The target was a tetratricopeptide repeat-containing protein from Solimonas.

Target sequence: MKRCVDDRLLPLLCAVLLSACSTPPLRSDAPPRAAAPQAATPASPAAGSTMAAAQTRFEAALKLMQDGQREAAVAALQALCRDYPQFSGPYTDLGILYSKMQRRDAAIASFAQALQRNPDNVVALNYLGGLYREAGDYTRAEQAYQQAQRVRRDYAPSYLNLAILYELSLHRPQQALSQYRLYQQYAGAQAQPMVTVWIKEIELAGAAPSNRVVAGAGP

Starting minibinder sequence: MDELIKELKELFGDDIDEDFLEELKNDDDISEEDLEELIEKLREAKEKGEDNSYFAMKILSENPKIYKKQREYFKKHPNSFENPKSSHENFLI

Backbone model:
Amino acid sequence: MKRCVDDRLLPLLCAVLLSACSTPPLRSDAPPRAAAPQAATPASPAAGSTMAAAQTRFEAALKLMQDGQREAAVAALQALCRDYPQFSGPYTDLGILYSKMQRRDAAIASFAQALQRNPDNVVALNYLGGLYREAGDYTRAEQAYQQAQRVRRDYAPSYLNLAILYELSLHRPQQALSQYRLYQQYAGAQAQPMVTVWIKEIELAGAAPSNRVVAGAGP
Amino acid sequence: MDELIKELKELFGDDIDEDFLEELKNDDDISEEDLEELIEKLREAKEKGEDNSYFAMKILSENPKIYKKQREYFKKHPNSFENPKSSHENFLI
């Protein structure tokens, strides 16, 4: 259970956090419930200037990420999470950084924190799905991508990533085809051209044995 | 090597993930000769008027070593097509 902290809980965390408002342990053990409506963050009273300050620091952290200064970016984003714990954005970017640094468990935990703040964060859902796929938890990967699609029906990256999961991890080429085609529909002019090649390879494999005949897949 | 990757970025434009091309630069299985061959095929296609995205991807797929690396790249980096501006502009929600 603890080796993949919240792996089983993270897709269920999206659903269980919505259900956790109704779970008996919260009611049974809820002496802290009286403290929940308190202003836990001092940022609430100065929302306008707080937002501008957080945005400036966030943009500085993004600059560090773009410049390849990963350790400095982590430190800056961690400080943002401490100083402005209500925002999902800094947790999302921490998750992205940890993923690029090959720190999967830290990345998953960061995206879970982002989703606790904003369950509709399709970027966090999509990245989390990818991390579950890399960990071999294909059930949670599928659930995360599907949730991103439910939150934002035209969020093209989740269709591409779910198609790849179906084709390469789950070996379900017909489900992959459906998702690749939806990806092309939603991505439009931004669709990756190689997906046309991948669709043709799957279609040919249904009629022919070789999927390595990519020279025949052209126009 | 750096010059070859720069030229590939120009020839492919938005058709390929630039981070994938940077990974090729550091891949021990990919030689400068491999990249030079790819560049020459892309230039020849452009001279023949075959310079759209589909022909570029067809040429990429005809090199089985590089194509295999690209498929492995997408398997490892499922979010490589993420729109960075959209991602960054909405992070404080």
């Amino acid at each position: 259970m603890k080796r993949c902290v919240d792996d089983r809980l993270l897709p269920l965390l999206c659903a269980v956090l919505l259900s956790a408002c109704s779970t008996p342990p919260l009611r049974s053990d809820a002496p802290p419930r009286a403290a929940a409506p308190q202003a836990a963050t001092p940022a609430s009273p100065a929302a306008g200037s707080t937002m501008a300050a957080a945005q400036t620091r966030f943009e500085a952290a993004l600059k560090l990420m773009q410049d390849g200064q990963r350790e400095a970016a982590v430190a800056a984003l961690q400080a943002l999470c401490r100083d402005y714990p209500q925002f999902s954005g800094p947790y999302t970017d921490l998750g992205i950084l940890y993923s690029k640094m090959q720190r999967r468990d830290a990345a998953i935990a960061s995206f879970a924190q982002a989703l606790q703040r904003n369950p509709d964060n399709v970027v966090a859902l999509n990245y989390l799905g990818g991390l579950y796929r890399e960990a071999g938890d294909y059930t949670r990967a599928e659930q995360a991508y599907q949730q991103a699609q439910r939150v934002r029906r035209d969020y093209a990256p989740s269709y591409l990533n779910l198609a790849i999961l179906y084709e390469l991890s789950l070996h379900r080429p017909q489900q992959a085809l459906s998702q690749y085609r939806l990806y092309q529909q939603y991505a439009g002019a931004q669709a990756q051209p190689m997906v046309t090649v991948w669709i043709k390879e799957i279609e040919l494999a249904g009629a022919a044995p070789s999927n390595r005949v990519v020279a025949g897949a052209g126009p | 090597m750096d010059e070859l990757i720069k030229e590939l970025k120009e020839l492919f434009g938005d058709d390929i993930d630039e981070d994938f091309l940077e990974e090729l630069k550091n891949d021990d299985d990919i030689s400068e000769e491999d990249l030079e061959e790819l560049i020459e095929k892309l230039r020849e296609a452009k001279e023949k008027g075959e310079d759209n995205s589909y022909f570029a991807m067809k040429i990429l797929s005809e090199n089985p070593k590089i194509y295999k690396k690209q498929r492995e790249y997408f398997k490892k980096h499922p979010n490589s097509f993420e729109n960075p501006k959209s991602s960054h502009e909405n992070f404080l929600i």

All structures and binding effects reported here came from computation rather than experiment.

## Variant 1: Phe81Glu

In the starting design, which served as the first baseline, Phe81 in binder helix 6 lay against target Leu160 and Gln192. Predicted binding was essentially unchanged by Phe81Glu, and the baseline was kept. In a shifted pose, the glutamate contacted target Pro157 and Gln192 and hydrogen-bonded to Tyr183, which may have offset the loss of the aromatic ring.

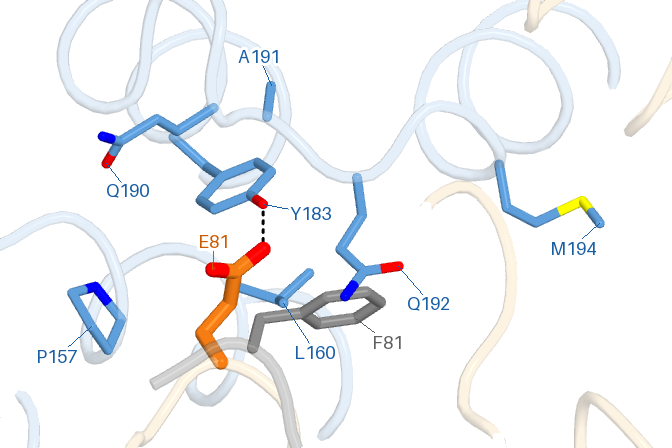
Phe81Glu near target Pro157, Leu160, Tyr183 and Gln192, with the old side chain in gray, the new one in orange and target residues in blue. The close-ups each come from a single predicted structure, whose polar contacts are dashed; the text counts only contacts that most of the models share.

## Variant 2: Ser86Ala

Binder loop residue Ser86 only grazed target Arg152. Its replacement by alanine was predicted to be tolerated but was not adopted. Ala86 had no persistent partner, and the binder repositioned, trading some contacts for others. The serine hydroxyl apparently contributed little.

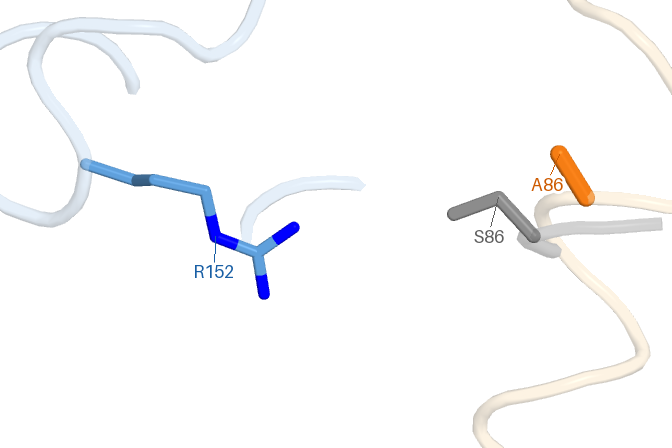
Ser86Ala with target Arg152.

## Variant 3: Phe74Arg/Asn79Val/Glu82Pro

Phe74 in binder helix 5 rested on target Met194 and Trp198. Loop residue Asn79 hydrogen-bonded to target Asn126 and Asn161 and contacted Tyr127, while binder Glu82 in helix 6 also bonded to Asn126. Together, the substitutions left predicted binding about level, so the baseline stood.

In the altered pose, Arg74 lay along target Ile164, Leu168 and Trp198 and formed a salt bridge with Glu167. Val79 bonded to both target asparagines through its backbone, whereas Pro82 had no regular contact. Gains and losses may have cancelled.

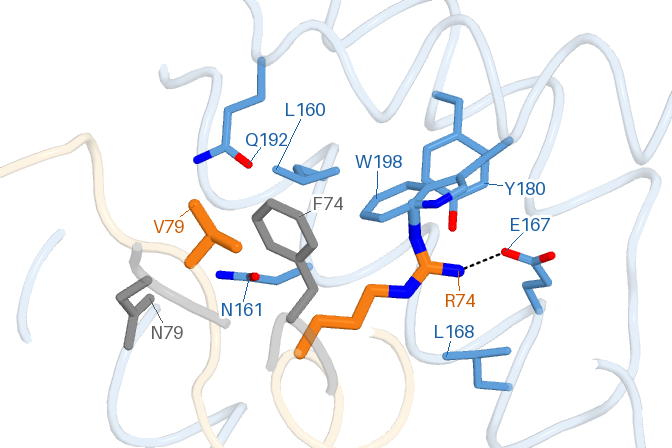
Phe74Arg and Asn79Val among target Leu160, Asn161, Glu167, Leu168 and Trp198.

## Variant 4: Pro78Gln/Glu82Lys/Phe91Tyr

Binder loop residue Pro78 sat against target Gly130 and Arg133, and Glu82 bonded to target Asn126. Phe91, in the binder's terminal loop, contacted target Phe58 and Gly89, with a backbone hydrogen bond to the latter. The modelled interface neither improved nor deteriorated appreciably, and none of the substitutions was retained.

The pose moved, leaving Lys82 and Tyr91 in only marginal contact. Gln78 hydrogen-bonded to target Arg133 and Tyr145 and met Asn161, possibly compensating.

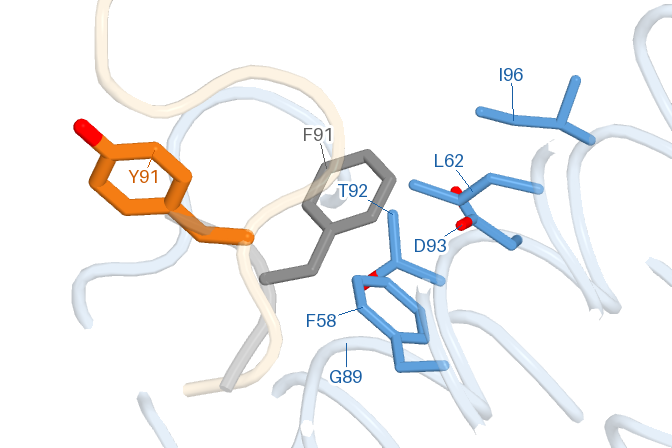
Phe91Tyr near target Phe58, Leu62, Gly89 and Ile96.

## Variant 5: Tyr54Phe/Arg71Tyr/Lys75Arg/Lys76Met

Tyr54 in binder helix 4 brushed target Thr196 and Val197. In helix 5, Arg71 paired with target Glu167 and lay on Trp198, the Lys75 backbone bonded to target Arg133, and Lys76 skimmed target Glu134. Predicted binding was reduced, and the variant was discarded.

The complex could not be modelled with confidence. Tyrosine at binder position 71 could not have preserved the salt bridge, a plausible cost, but no single substitution could be blamed.

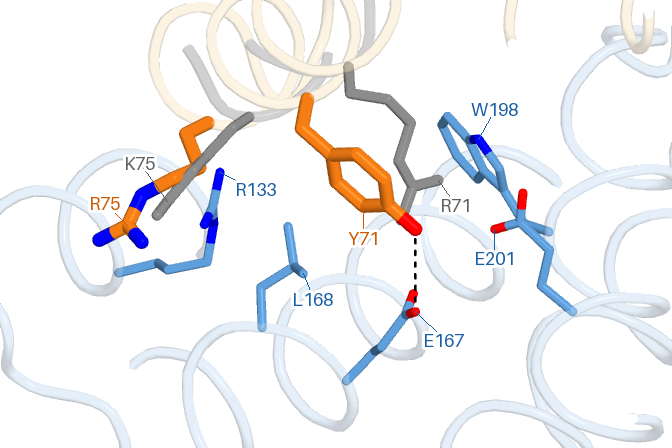
Lys75Arg and Arg71Tyr with target Arg133, Glu167, Leu168 and Trp198.

## Variant 6: Ser61Ile/Pro78Trp/Leu92Val/Ile93Ser

Ser61 in binder helix 4 made slight contact with target Val214, and Pro78 met target Gly130 and Arg133. At the binder's tail, Leu92 nestled against target Met51, Ala54, Gln55 and Phe87, while Ile93 grazed target Ser88 and Asn118. This combination was predicted to be damaging and was dropped.

No reliable binding arrangement emerged. Shortening Leu92 may have weakened hydrophobic packing, or the bulky Trp78 may have fitted poorly, but these effects were not separated.

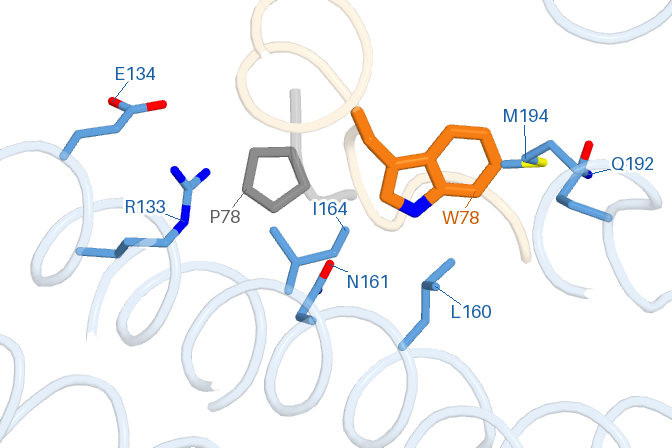
Pro78Trp with target Arg133, Glu134, Leu160, Asn161 and Ile164.

## Variant 7: Phe55Asp/Phe74Gln/Lys75Tyr

Phe55 in binder helix 4 had no consistent target contact. Phe74 lay on target Met194 and Trp198, and Lys75 bonded to target Arg133 through its backbone. Predicted binding was greatly improved, and this variant became the baseline.

Tyr75 kept the backbone bond, added hydrogen bonds to target Arg133 and Ser169, and packed against Arg133 and Leu168. Gln74 contacted target Ile164 and Trp198, while Asp55 made no lasting contact. The pose also shifted, bringing binder Tyr54 onto target Val197 and Lys200, and binder Leu60 onto target Met194. An aromatic ring with a hydroxyl probably suited this partly polar, partly hydrophobic surface better than a lysine beside a target arginine, although the gain belonged to the three substitutions jointly.

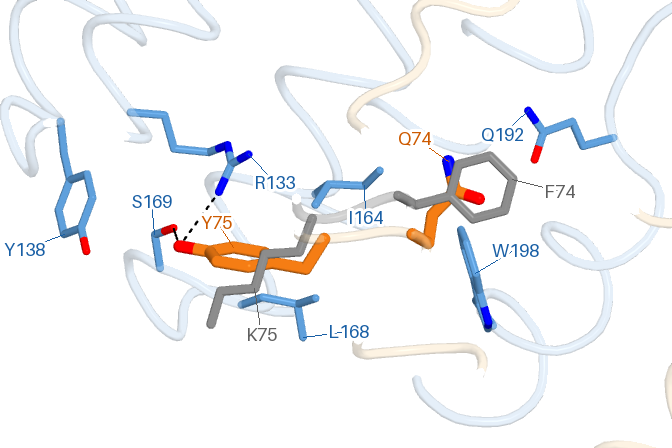
Lys75Tyr and Phe74Gln among target Arg133, Ile164, Leu168, Ser169 and Trp198.

## Variant 8: Met57Asn

Met57 in binder helix 4 covered target Pro193 and Met194. With asparagine in its place, the modelled interface deteriorated sharply, and methionine was kept. Asn57 reached only Met194, and binder Asp15 and Ser53 also lost contact with Pro193. The short, polar amide was probably a poor substitute for a long, flexible side chain on this nonpolar patch.

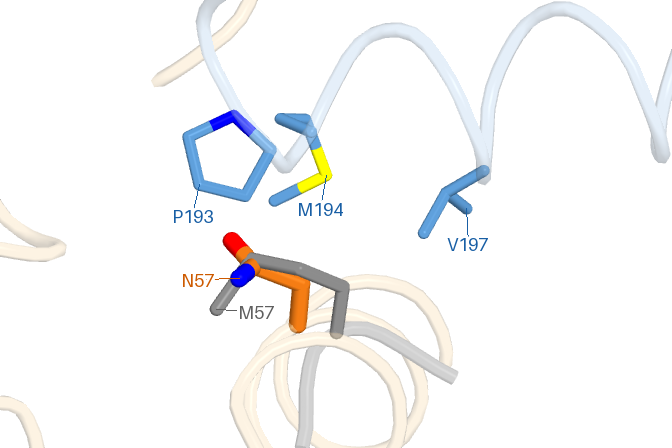
Met57Asn beside target Pro193, Met194 and Val197.

## Variant 9: Tyr54Asp

In the baseline, binder Tyr54 spread across target Thr196, Val197 and Lys200. Tyr54Asp was predicted to be severely damaging and was rejected. The model gave no dependable placement for the binder. Aspartate presumably could not replace the ring's broad packing surface, even with a potentially complementary lysine nearby.

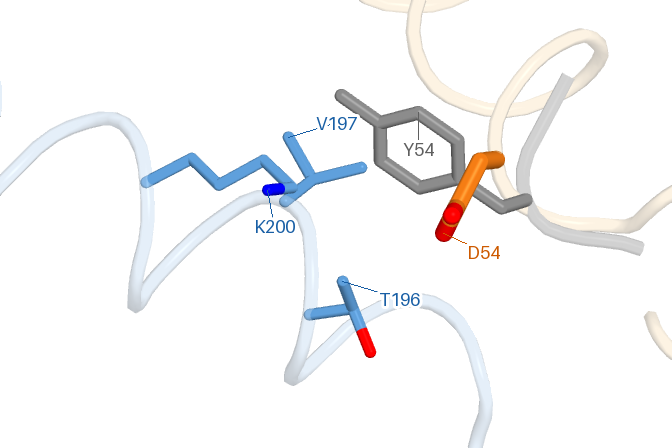
Tyr54Asp, laid onto the earlier design's pose, with target Thr196, Val197 and Lys200.

## Variant 10: Asn79Asp

Binder Asn79 was by now only loosely in contact with target Asn126 and Asn161. Predicted binding fell steeply with aspartate, so the asparagine remained.

Asp79 hydrogen-bonded to target Asn126 and contacted Tyr127 in a shifted pose, and these contacts did not explain the decline. Because the variant containing valine here had been tolerated, the cost may have come from partly burying a negative charge rather than from losing the amide.

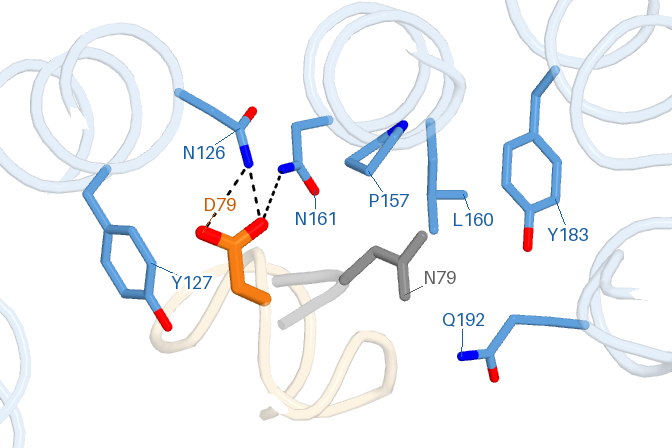
Asn79Asp near target Asn126, Tyr127, Leu160 and Asn161.

## Variant 11: Arg71Met

Binder Arg71 formed a salt bridge with target Glu167 and ran alongside Leu168 and Trp198. Methionine at this position greatly reduced predicted binding and was not carried forward.

Met71 touched the same three residues but could not form the ion pair. The pose changed, and despite some new contacts, binder Asp15 and Ser53 left target Pro193, and binder Tyr54 left target Val197. Packing alone therefore seemed insufficient here, consistent with the result for the variant containing Arg71Tyr.

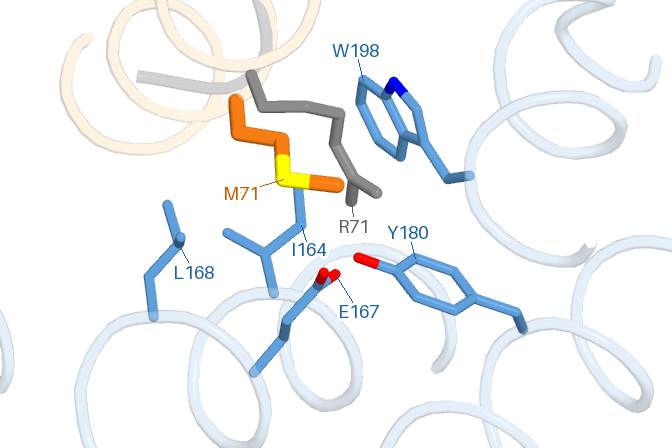
Arg71Met, with the old binder laid onto the new pose, near target Glu167, Leu168 and Trp198.

## Variant 12: Ser86Val

Binder Ser86 had no stable partner on the target in this baseline. Ser86Val left predicted binding effectively unchanged, and serine was retained. Valine likewise made no persistent contact. Together with the alanine result, this suggested that the position had little influence on the interface.

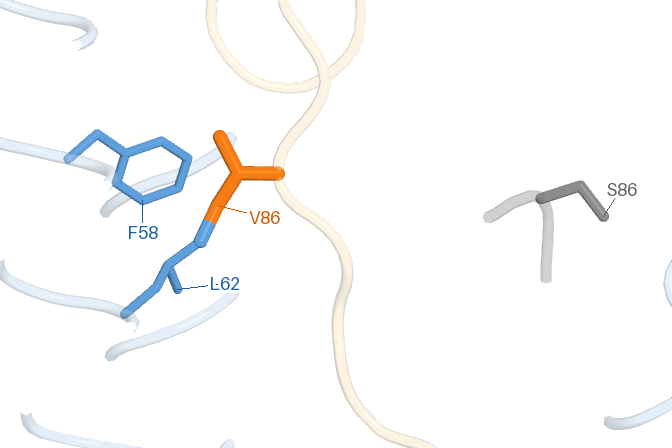
Ser86Val, with the old binder laid onto the new pose, near target Phe58 and Leu62.

## Variant 13: His88Tyr

His88, in the binder's terminal loop, did not consistently reach the target. His88Tyr was predicted to be advantageous and was incorporated into the baseline.

Tyr88 settled against target Gln55, and the pose adjusted. Binder Gln74 gained a hydrogen bond to target Gln192, and binder Pro78 engaged target Asn126 and Tyr127. Binder Tyr75 lost a hydrogen bond to target Arg133, and binder Glu89 lost a salt bridge to target Arg152. The larger ring may have given the loop an extra foothold, though the benefit could also have come from the rearrangement.

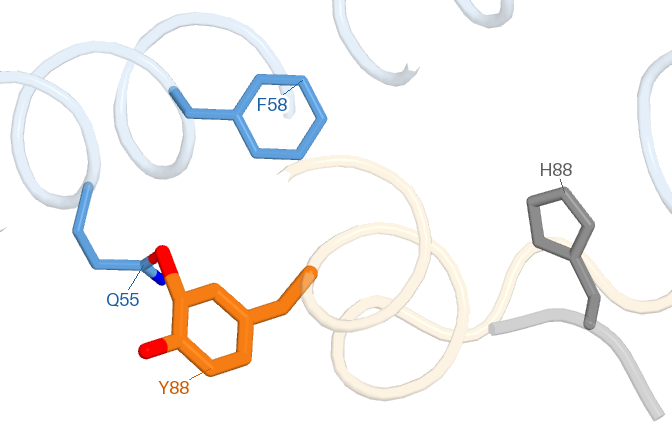
His88Tyr, with the old binder laid onto the new pose, beside target Gln55 and Phe58.

## Variant 14: Lys68Glu

Lys68 in binder helix 5 lacked any regular target contact. Reversing its charge was predicted to be tolerated, and the baseline stayed as it was. Glu68 also found no partner, which probably explained why the charge mattered so little.

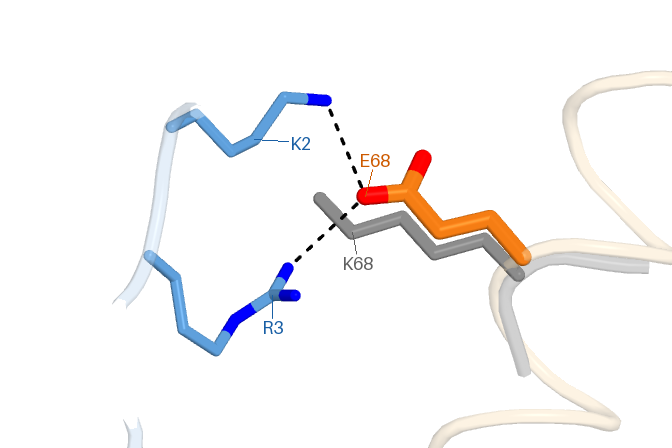
Lys68Glu with target Lys2 and Arg3.

## Variant 15: Lys68Glu/Pro84Ser/Glu89Pro/Phe91Tyr

Binder Lys68 and loop residue Glu89 had no lasting target contacts, and Pro84 in helix 6 just reached target Leu62. Binder Phe91 packed against target Ala54, Phe58, Phe87 and Pro90. The modelled interface improved, and all four substitutions entered the baseline.

Pro89 now rested on target Ile96 and Val123. Glu68 and Ser84 made no consistent contacts, and Tyr91 only brushed target Phe58 and Gly89. In the new pose, binder Asn79 engaged target Asn126 and Tyr127, while binder Pro78 withdrew from them. Proline may have helped by stiffening the loop and offering a nonpolar ring to a hydrophobic patch, but it was not tested separately. Lys68Glu alone had made little difference.

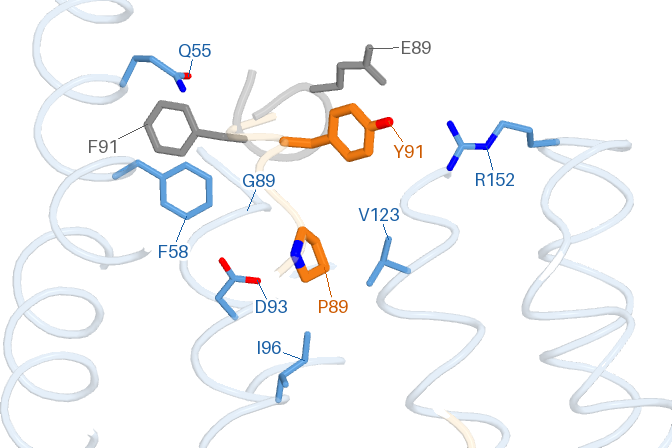
Phe91Tyr and Glu89Pro among target Phe58, Gly89, Ile96 and Val123.

## Variant 16: Gln74Leu/Glu82Gln/Ile93Trp

Binder Gln74 contacted target Ile164 and Trp198 and hydrogen-bonded to Gln192. Binder Glu82 skimmed target Pro157, and the terminal Ile93 lay against target Met51 and Phe87. Predicted binding was much reduced, and the variant was set aside.

Leu74 touched target Gln192 and Trp198 without the hydrogen bond, and neighboring binder Tyr75 lost its backbone bond to target Arg133 and its contact with Leu168. Gln82 packed on target Pro157, while Trp93 kept the isoleucine's partners and added backbone bonds to target Ser88 and Asn118. Losses along helix 5 may have outweighed these gains, although the responsible substitution was not identified.

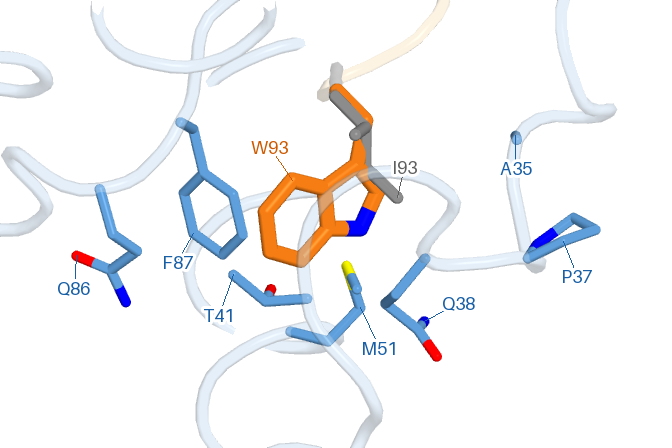
Ile93Trp near target Met51, Gln86 and Phe87.

## Variant 17: Ser53Ala/Tyr54Asp/Lys76Arg/Phe81Ile

In binder helix 4, Ser53 contacted target Pro193, and Tyr54 covered target Thr196, Val197 and Lys200. Binder Lys76 grazed target Arg133, and binder Phe81 lay on target Gln192 and Pro193. The modelled interface deteriorated substantially, so the baseline was retained.

Ala53 still met target Pro193, Arg76 had no steady partner, and Ile81 kept only target Gln192. Asp54 was left with a marginal contact to target Thr196. Tyr54Asp was the likeliest cause, having been predicted to be severely damaging on its own.

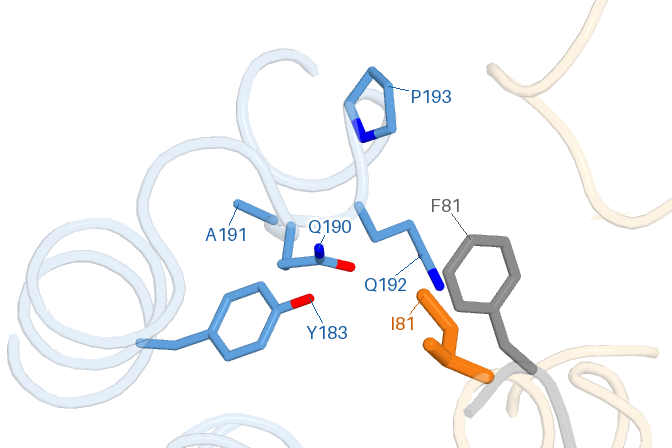
Phe81Ile beside target Tyr183, Gln192 and Pro193.

## Final design and target preferences

The best design was variant 15, carrying Phe55Asp/Lys68Glu/Phe74Gln/Lys75Tyr/Pro84Ser/His88Tyr/Glu89Pro/Phe91Tyr. Its interface was confidently modelled, and its predicted binding was greatly improved over the start.

Final sequence: MDELIKELKELFGDDIDEDFLEELKNDDDISEEDLEELIEKLREAKEKGEDNSYDAMKILSENPKIYEKQREYQYKHPNSFENSKSSYPNYLI

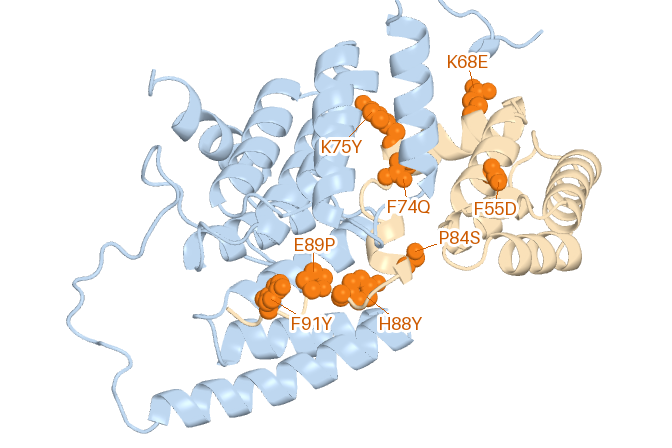
The whole final complex, with the target in pale blue, the binder in pale orange and side chains that differ from the start as orange spheres.

The predictions favored large, uncharged side chains on the target surface from Pro193 to Lys200, supplied by binder Tyr54 and Met57. Along helix 5, they favored arginine at binder position 71, opposite target Glu167, and residues combining packing with hydrogen bonding. Binder Tyr67 served this role at target Trp198 and Glu201, as did Gln74 at target Ile164, Gln192 and Trp198, and Tyr75 at target Arg133, Leu168 and Ser169. The latter two were introduced only as part of a group.

In the loops, the predictions favored a neutral residue at binder position 79, facing target Asn126 and Asn161, and tyrosine at position 88, which finally lay against target Met65, Gln66, Ile96 and Lys100. Nonpolar binder residues completed the modelled interface, with Pro89 on target Ile96 and Val123, and Leu92 and Ile93 around target Met51 and Phe87, although their individual contributions were not isolated.

Binder positions 68 and 86 accepted the substitutions tried there alone. The changes the predictions most clearly disfavored were a short polar residue at binder position 54 or 57, loss of the positive charge at 71, and aspartate at 79.